Design review of a minibinder against a bacterial nitrilase-family protein

The site on this target, a bacterial protein annotated as nitrilase/cyanide hydratase and apolipoprotein N-acyltransferase, posed a problem of mixed chemistry. Built largely from loops, it set acidic and basic side chains beside glycines and aromatic rings, so a binder had to accommodate both signs of charge as well as nonpolar surface. All structures and binding effects described here were computed rather than measured.

Target sequence: MTNKVKIGMIQMLVEAGQIDVNIARACTMVREAAAKGCSIVVLPECMDIGWTYPRAKDMAYPIPGYCSDVFCDIAKELNIHVVVGLTERCGNHLYNTAIMISNVGEIILKHRKINELDFALDVYSVGDRTNVIDTEFGRIGLAVCADLRAENDPIGNTIGLMGARILLSPCSWAVRRDHNNEKEPYGQEWVDPYKNLANKYHMAVIGVSNVGVIKGGEWNEWKVIGCSLAVGRDGNVIMQGTYGEQAEELLIVEV

Starting binder, a helical design of 93 residues: GEERREEVAERITELYDEMFEIRQEMRRNPNDEEALQELLREAERVRDLAYDVIEDAEDEESLLDAEDLLDSAEKLIERVERQIERARERARR

Here is the predicted structure of the unmutated complex.
Amino acid sequence: MTNKVKIGMIQMLVEAGQIDVNIARACTMVREAAAKGCSIVVLPECMDIGWTYPRAKDMAYPIPGYCSDVFCDIAKELNIHVVVGLTERCGNHLYNTAIMISNVGEIILKHRKINELDFALDVYSVGDRTNVIDTEFGRIGLAVCADLRAENDPIGNTIGLMGARILLSPCSWAVRRDHNNEKEPYGQEWVDPYKNLANKYHMAVIGVSNVGVIKGGEWNEWKVIGCSLAVGRDGNVIMQGTYGEQAEELLIVEV
Amino acid sequence: GEERREEVAERITELYDEMFEIRQEMRRNPNDEEALQELLREAERVRDLAYDVIEDAEDEESLLDAEDLLDSAEKLIERVERQIERARERARR
């Protein structure tokens, strides 16, 4: 007997600093995924403000707050679970946060990125825990992007040891401006650790990246290029998204 | 005009690229105080050049981008200074 879950991977454009435009774009694609029968949708890392945007501290909202409330409302309206990466303000700190929202509009899981890139620590504080949640789809864990970068990293392995069936990770995958994808196709640095986790723990691992351009910070003007990735519980790659800073797409997988 | 905006944008890009290289060298030489002191001078030069970019900015968006650059350079200086202090502490053991 197979109880597969239909998941929409929302590889969307994120425009740095344009919260309302980004939210509106996301909601349009969430509605599309719901119309296609997805039970869960996954949105990218920092989809509200953009990763490492220098003025994030002046505009970020808490969780719960303005941005998460929009996604709570649409999840309830459409009877769909939503995983989303948001810039979370908490006092004088910002966190790079992923949340899972149930189909009744309640935040049921929150994960603050732990393995943040060293220069991005100028913007974000790091998380201090990991958790899983039991759902009608099985046990689910969250990570954010580089939390899953290395095959031996402790975050993905801890979630696997905690018995997660599905690990969902908002991402923002970027390359230098002069990257030649025809000579060096992007993706293998995530395929390898995702397959290792999937094989080791019999756990689906899904990363969803935005597209666009990074504004500010060490990677200013780097291209964010999609290539969203789904690896099934058997360790096989079942979906790779299109490469490109304009490669917006909704990808649908069953795991 | 437009040529000036493009020149300012290009200068901003070049200075971000220099800060990227400074951070890479810090990662390669975490305890080498002499190397870190050279990187501090380079970071201070980037900060000084960021002030020049601010002076040359002729429109609001360019000015905000140049101010973001300056803030990034000041944070990099602070990071190099802390790494120098750590290297000194280890040398005193």

On binder helix 1, Tyr16 lay against the target's Gly216, Gly217 and Asn220, and Phe20 against its Arg176, Glu218, Trp219 and Trp222. Binder Asp17 paired with target Arg177, while binder Arg23 and Arg27 met the target's acidic patch of Asp118, Asp122 and Glu218. Helix 3 offered acidic side chains to target Arg55 and Lys215, and basic ones to Asp122. Each variant was made from and compared with the best design so far, called the reference.

The predicted effect of D17W/R27Y on binding, judged against the starting design, was a large reduction. Aromatic rings replaced the charges that had paired with target Arg177, Asp118 and Glu218, and no reliable complex emerged. Lost salt bridges were a likely cause, though neither substitution was tested alone.

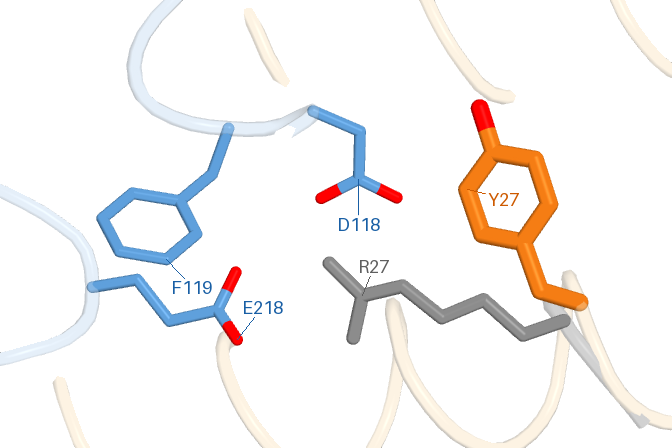
R27Y overlaid on the earlier pose near target Asp118, Phe119 and Glu218, with the old side chain gray, the new one orange and target residues blue. The close-ups each come from a single predicted structure, whose polar contacts are dashed; the text goes by what most predictions agree on, which may be fewer bonds.

The binder was next changed by E6R/F20Y, and predicted binding improved. Binder position 6 had no stable target contact before or after. Tyr20 kept the packing on target Glu218 and Trp222 but not on Arg176 or Trp219. A ring with a hydroxyl may have suited this partly polar surface, although the contacts did not explain the gain. This variant became the reference.

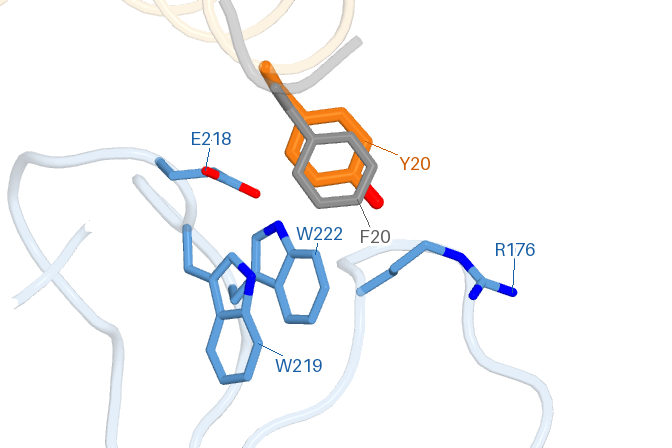
F20Y beside target Arg176, Glu218, Trp219 and Trp222.

With R27F/R79W in place, the binder was predicted to bind far worse. Its Arg27 had formed salt bridges with target Asp118 and Glu218, and its Arg79 with Asp122. The variant could not be placed with confidence, plausibly because neutral rings were poor partners for these carboxylates.

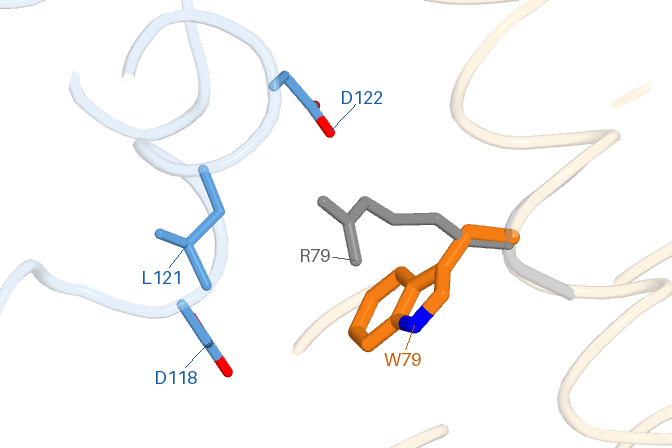
R79W overlaid on the earlier pose near target Asp118, Leu121 and Asp122.

Y16Q/D68E amounted to a large downgrade in modelled binding. Binder Tyr16 had covered the target's glycine loop, while binder Asp68 had touched target Pro54 and paired with Arg55. No dependable pose remained. Either losing a flat ring against exposed backbone or lengthening the acid could have been responsible.

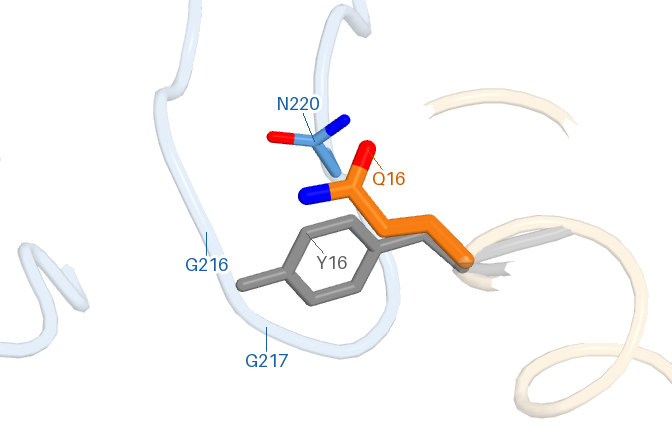
Y16Q overlaid on the earlier pose near target Gly216, Gly217 and Asn220.

With Q24L/L64M/D65S applied, expected binding was greatly reduced. In the reference, binder Gln24 had hydrogen-bonded to target Glu218, Leu64 had rested on target Arg55, and Asp65 had bridged target Arg55 and Lys215. Leucine's side chain could not form that hydrogen bond and serine carried no charge, which may explain why the binding mode became uncertain.

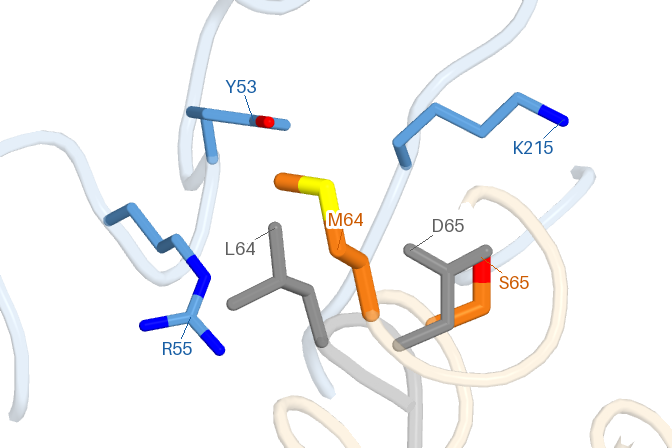
L64M/D65S near target Tyr53, Arg55 and Lys215.

Per the model, D17Y/Y20K sharply lowered affinity. It removed the acid facing target Arg177 and the ring resting on target Glu218 and Trp222, leaving no credible pose. Both variants lacking binder Asp17 had now fared badly, suggesting that its charge mattered, but each carried another substitution.

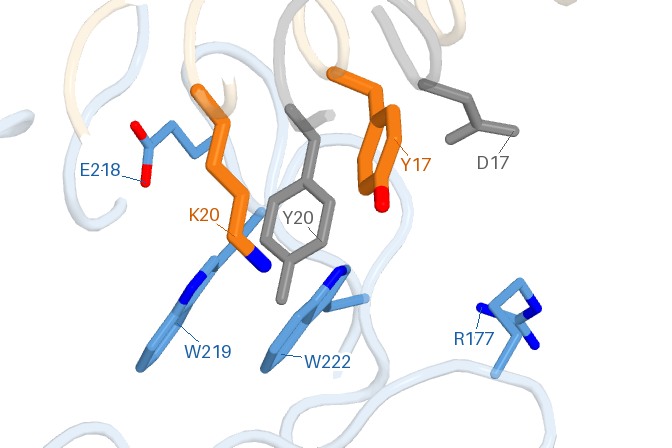
D17Y/Y20K near target Arg177, Glu218, Trp219 and Trp222.

The computed effect of Y16H/R79H, judged against the reference, was a large loss of binding. Histidine offered a smaller ring to target Gly216 and Gly217, and a shorter, mostly neutral partner to target Asp122. Either could have weakened the interface, but the complex was too uncertain to show new contacts.

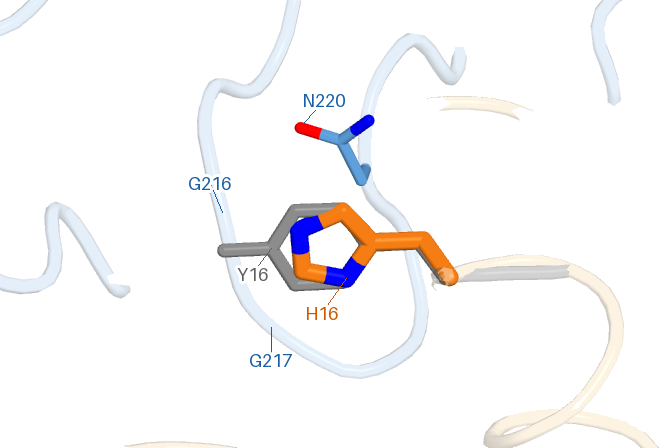
Y16H overlaid on the earlier pose near target Gly216, Gly217 and Asn220.

The binder was changed by R27M/D68N, and severe impairment of predicted binding followed. These substitutions roughly preserved size while removing the charges that had paired with target Asp118, Glu218 and Arg55. The lack of a trustworthy pose suggested that shape alone was insufficient at one or both positions.

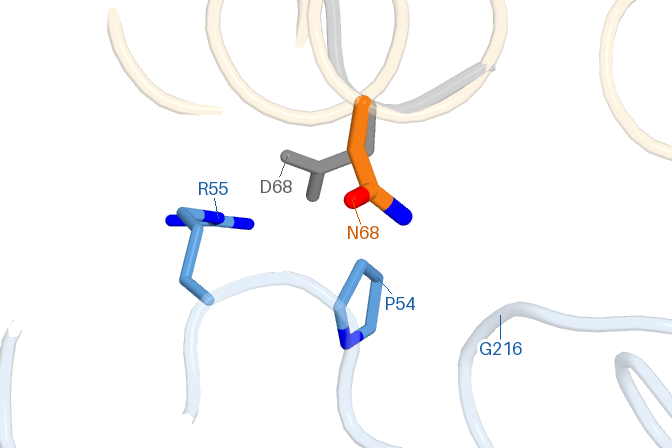
D68N overlaid on the earlier pose near target Pro54, Arg55 and Gly216.

With M19A/R27K in place, the binder was expected to bind better. Its Lys27 kept the salt bridge to target Asp118 but gave up Glu218, which binder Ala19 now grazed, whereas Met19 had made no lasting contact. Binder Tyr20 gained packing on target Trp219, and binder Thr13 moved its hydrogen bond from target Glu221 to Asn220. Smaller side chains may have let the helix settle while retaining its charge pairing. Both substitutions were carried into the new reference.

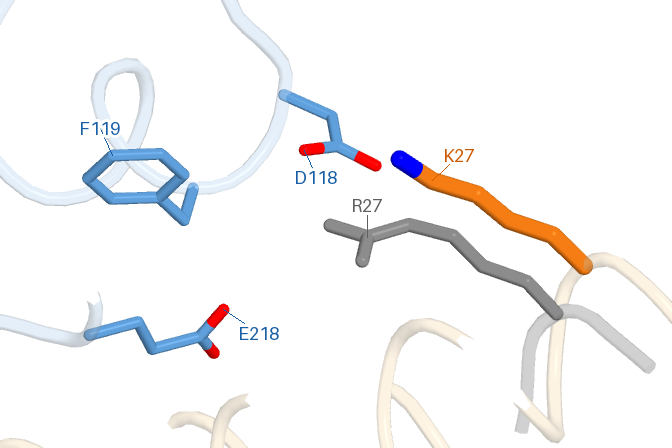
R27K beside target Asp118, Phe119 and Glu218.

E21D/A35V/L69A was a downgrade to predicted binding. Shortening binder Glu21 removed a faint contact with target Arg176, while binder positions 35 and 69 had no regular target contact in either form. Binder Tyr20 lost its packing on target Trp219, binder Arg23 lost target Phe119, and binder Thr13 returned to target Glu221, hinting at an indirect shift of helix 1.

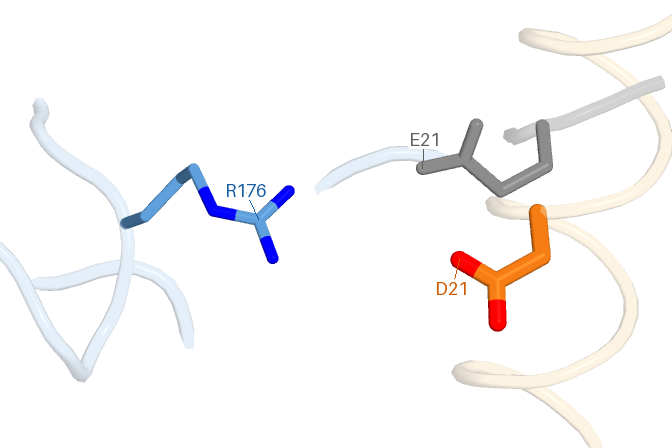
E21D near target Arg176.

With E25A/E55D applied, modelled binding stayed about the same. Neither binder position engaged the target before or after, which probably explained the tolerance. The reference was kept unchanged.

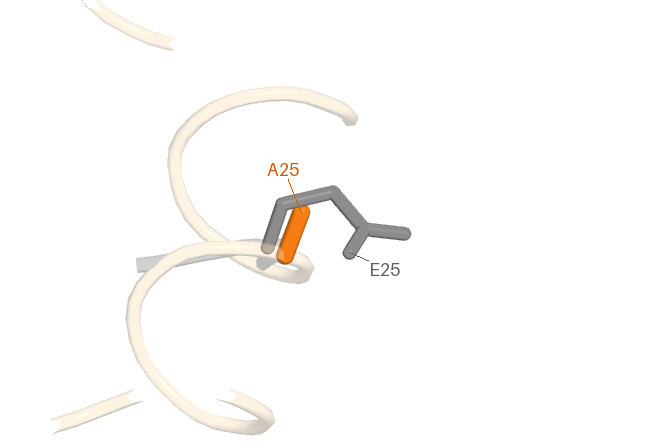
E25A, with no target residue close enough to be drawn.

According to the model, V8I/L69A greatly lowered affinity. Neither binder position held a persistent target contact, and a new salt bridge from binder Arg23 to target Asp118 did not explain the loss. L69A had now appeared in two poorer variants, so Leu69 may have supported the binder's own fold, though it was never changed alone.

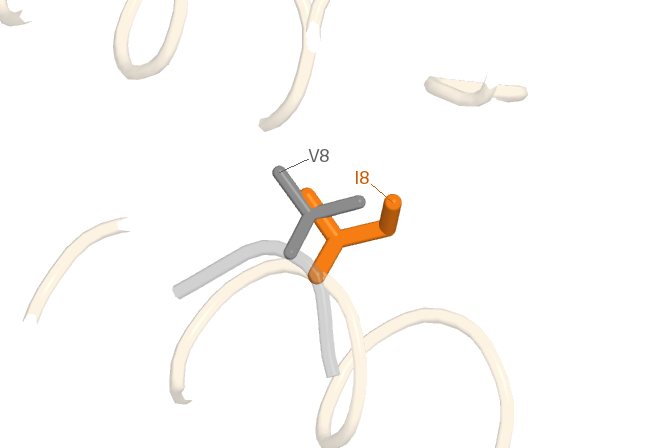
V8I, with no target residue near enough to be shown.

The predicted effect of R4N/E21D/R82E on binding was an improvement. None of the new side chains contacted the target consistently. The faint contact with target Arg176 disappeared again, while binder Ala19 now packed against target Glu218. The gain may have been indirect, through helix positioning or overall charge, and it made E21D a less likely cause of the earlier setback. This variant became the reference.

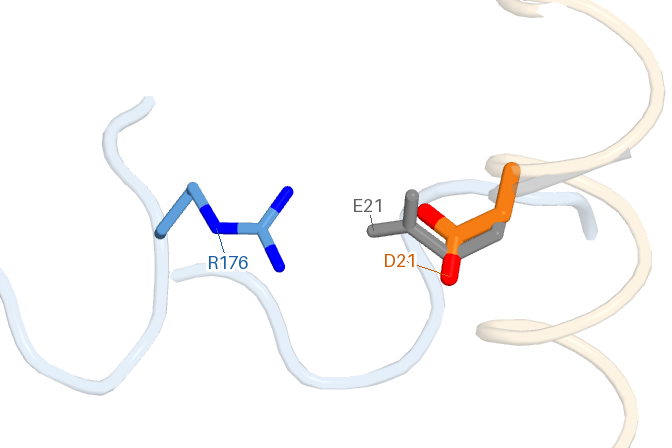
E21D near target Arg176.

The binder was changed by Y16G/D17Q/D68E, and computed binding fell steeply. Binder Tyr16 had packed along the target's glycine loop and hydrogen-bonded to the backbone of its Gly217. Glycine removed that side chain and may have loosened the helix, glutamine neutralized the partner of target Arg177, and glutamate lengthened the partner of target Arg55. No convincing complex remained, and the causes could not be separated.

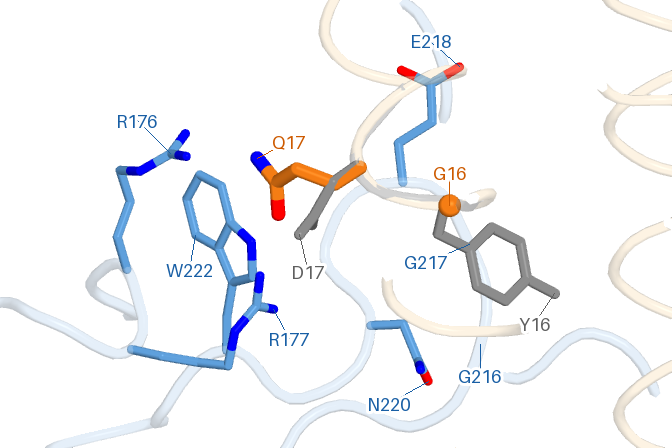
Y16G/D17Q overlaid on the earlier pose near target Arg177, Gly216, Gly217, Glu218 and Asn220.

With K27R/A35V/E42L in place, the binder was predicted to bind far worse. Its Lys27 had packed and paired with target Asp118, while its Ala35 and Glu42 on helix 2 had no stable target contacts. The variant had no well-defined pose. Because arginine at position 27 had been compatible with earlier references, the helix 2 substitutions or the altered background may have been responsible.

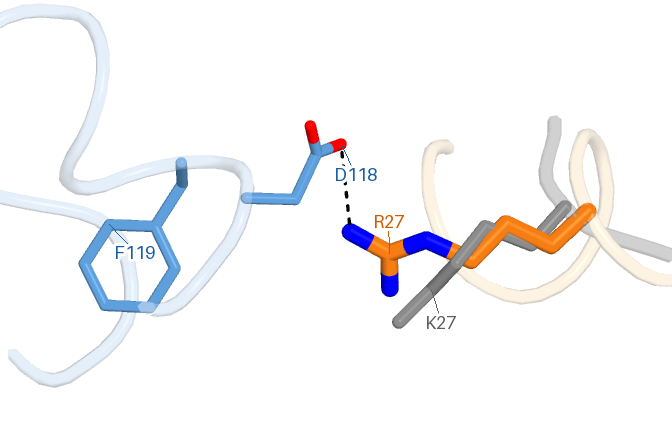
K27R near target Asp118 and Phe119.

The best design overall carried R4N/E6R/M19A/F20Y/E21D/R27K/R82E. It had a confidently modelled interface and was predicted to bind far better than the start.

Its sequence: GEENRREVAERITELYDEAYDIRQEMKRNPNDEEALQELLREAERVRDLAYDVIEDAEDEESLLDAEDLLDSAEKLIERVEEQIERARERARR

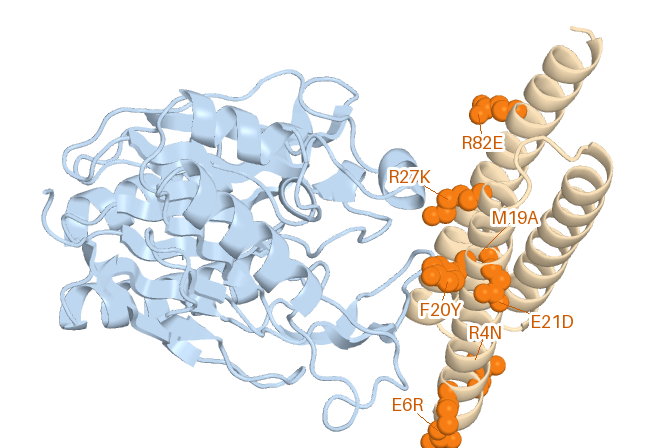
The whole final complex, with the target pale blue, the binder pale orange and side chains that differ from the start as orange spheres.

The predictions favored an aromatic center on binder helix 1, with Tyr16 on the target's glycine loop and Tyr20 against its Glu218, Trp219 and Trp222, accompanied by a small Ala19 and a hydrogen-bonding Thr13. Around this they favored matched charges: binder Asp17 for target Arg177, binder Arg23, Lys27 and Arg79 for the target's acidic patch, and binder Glu61, Asp65 and Asp68 for the basic patch of target Arg55 and Lys215. They disfavored variants that neutralized these pairs, replaced Tyr16 or Asp68, or trimmed Leu69 away from the interface. Since substitutions always came in groups, these preferences were inferred, but every predicted gain preserved both the aromatic center and the charges that paired with the target.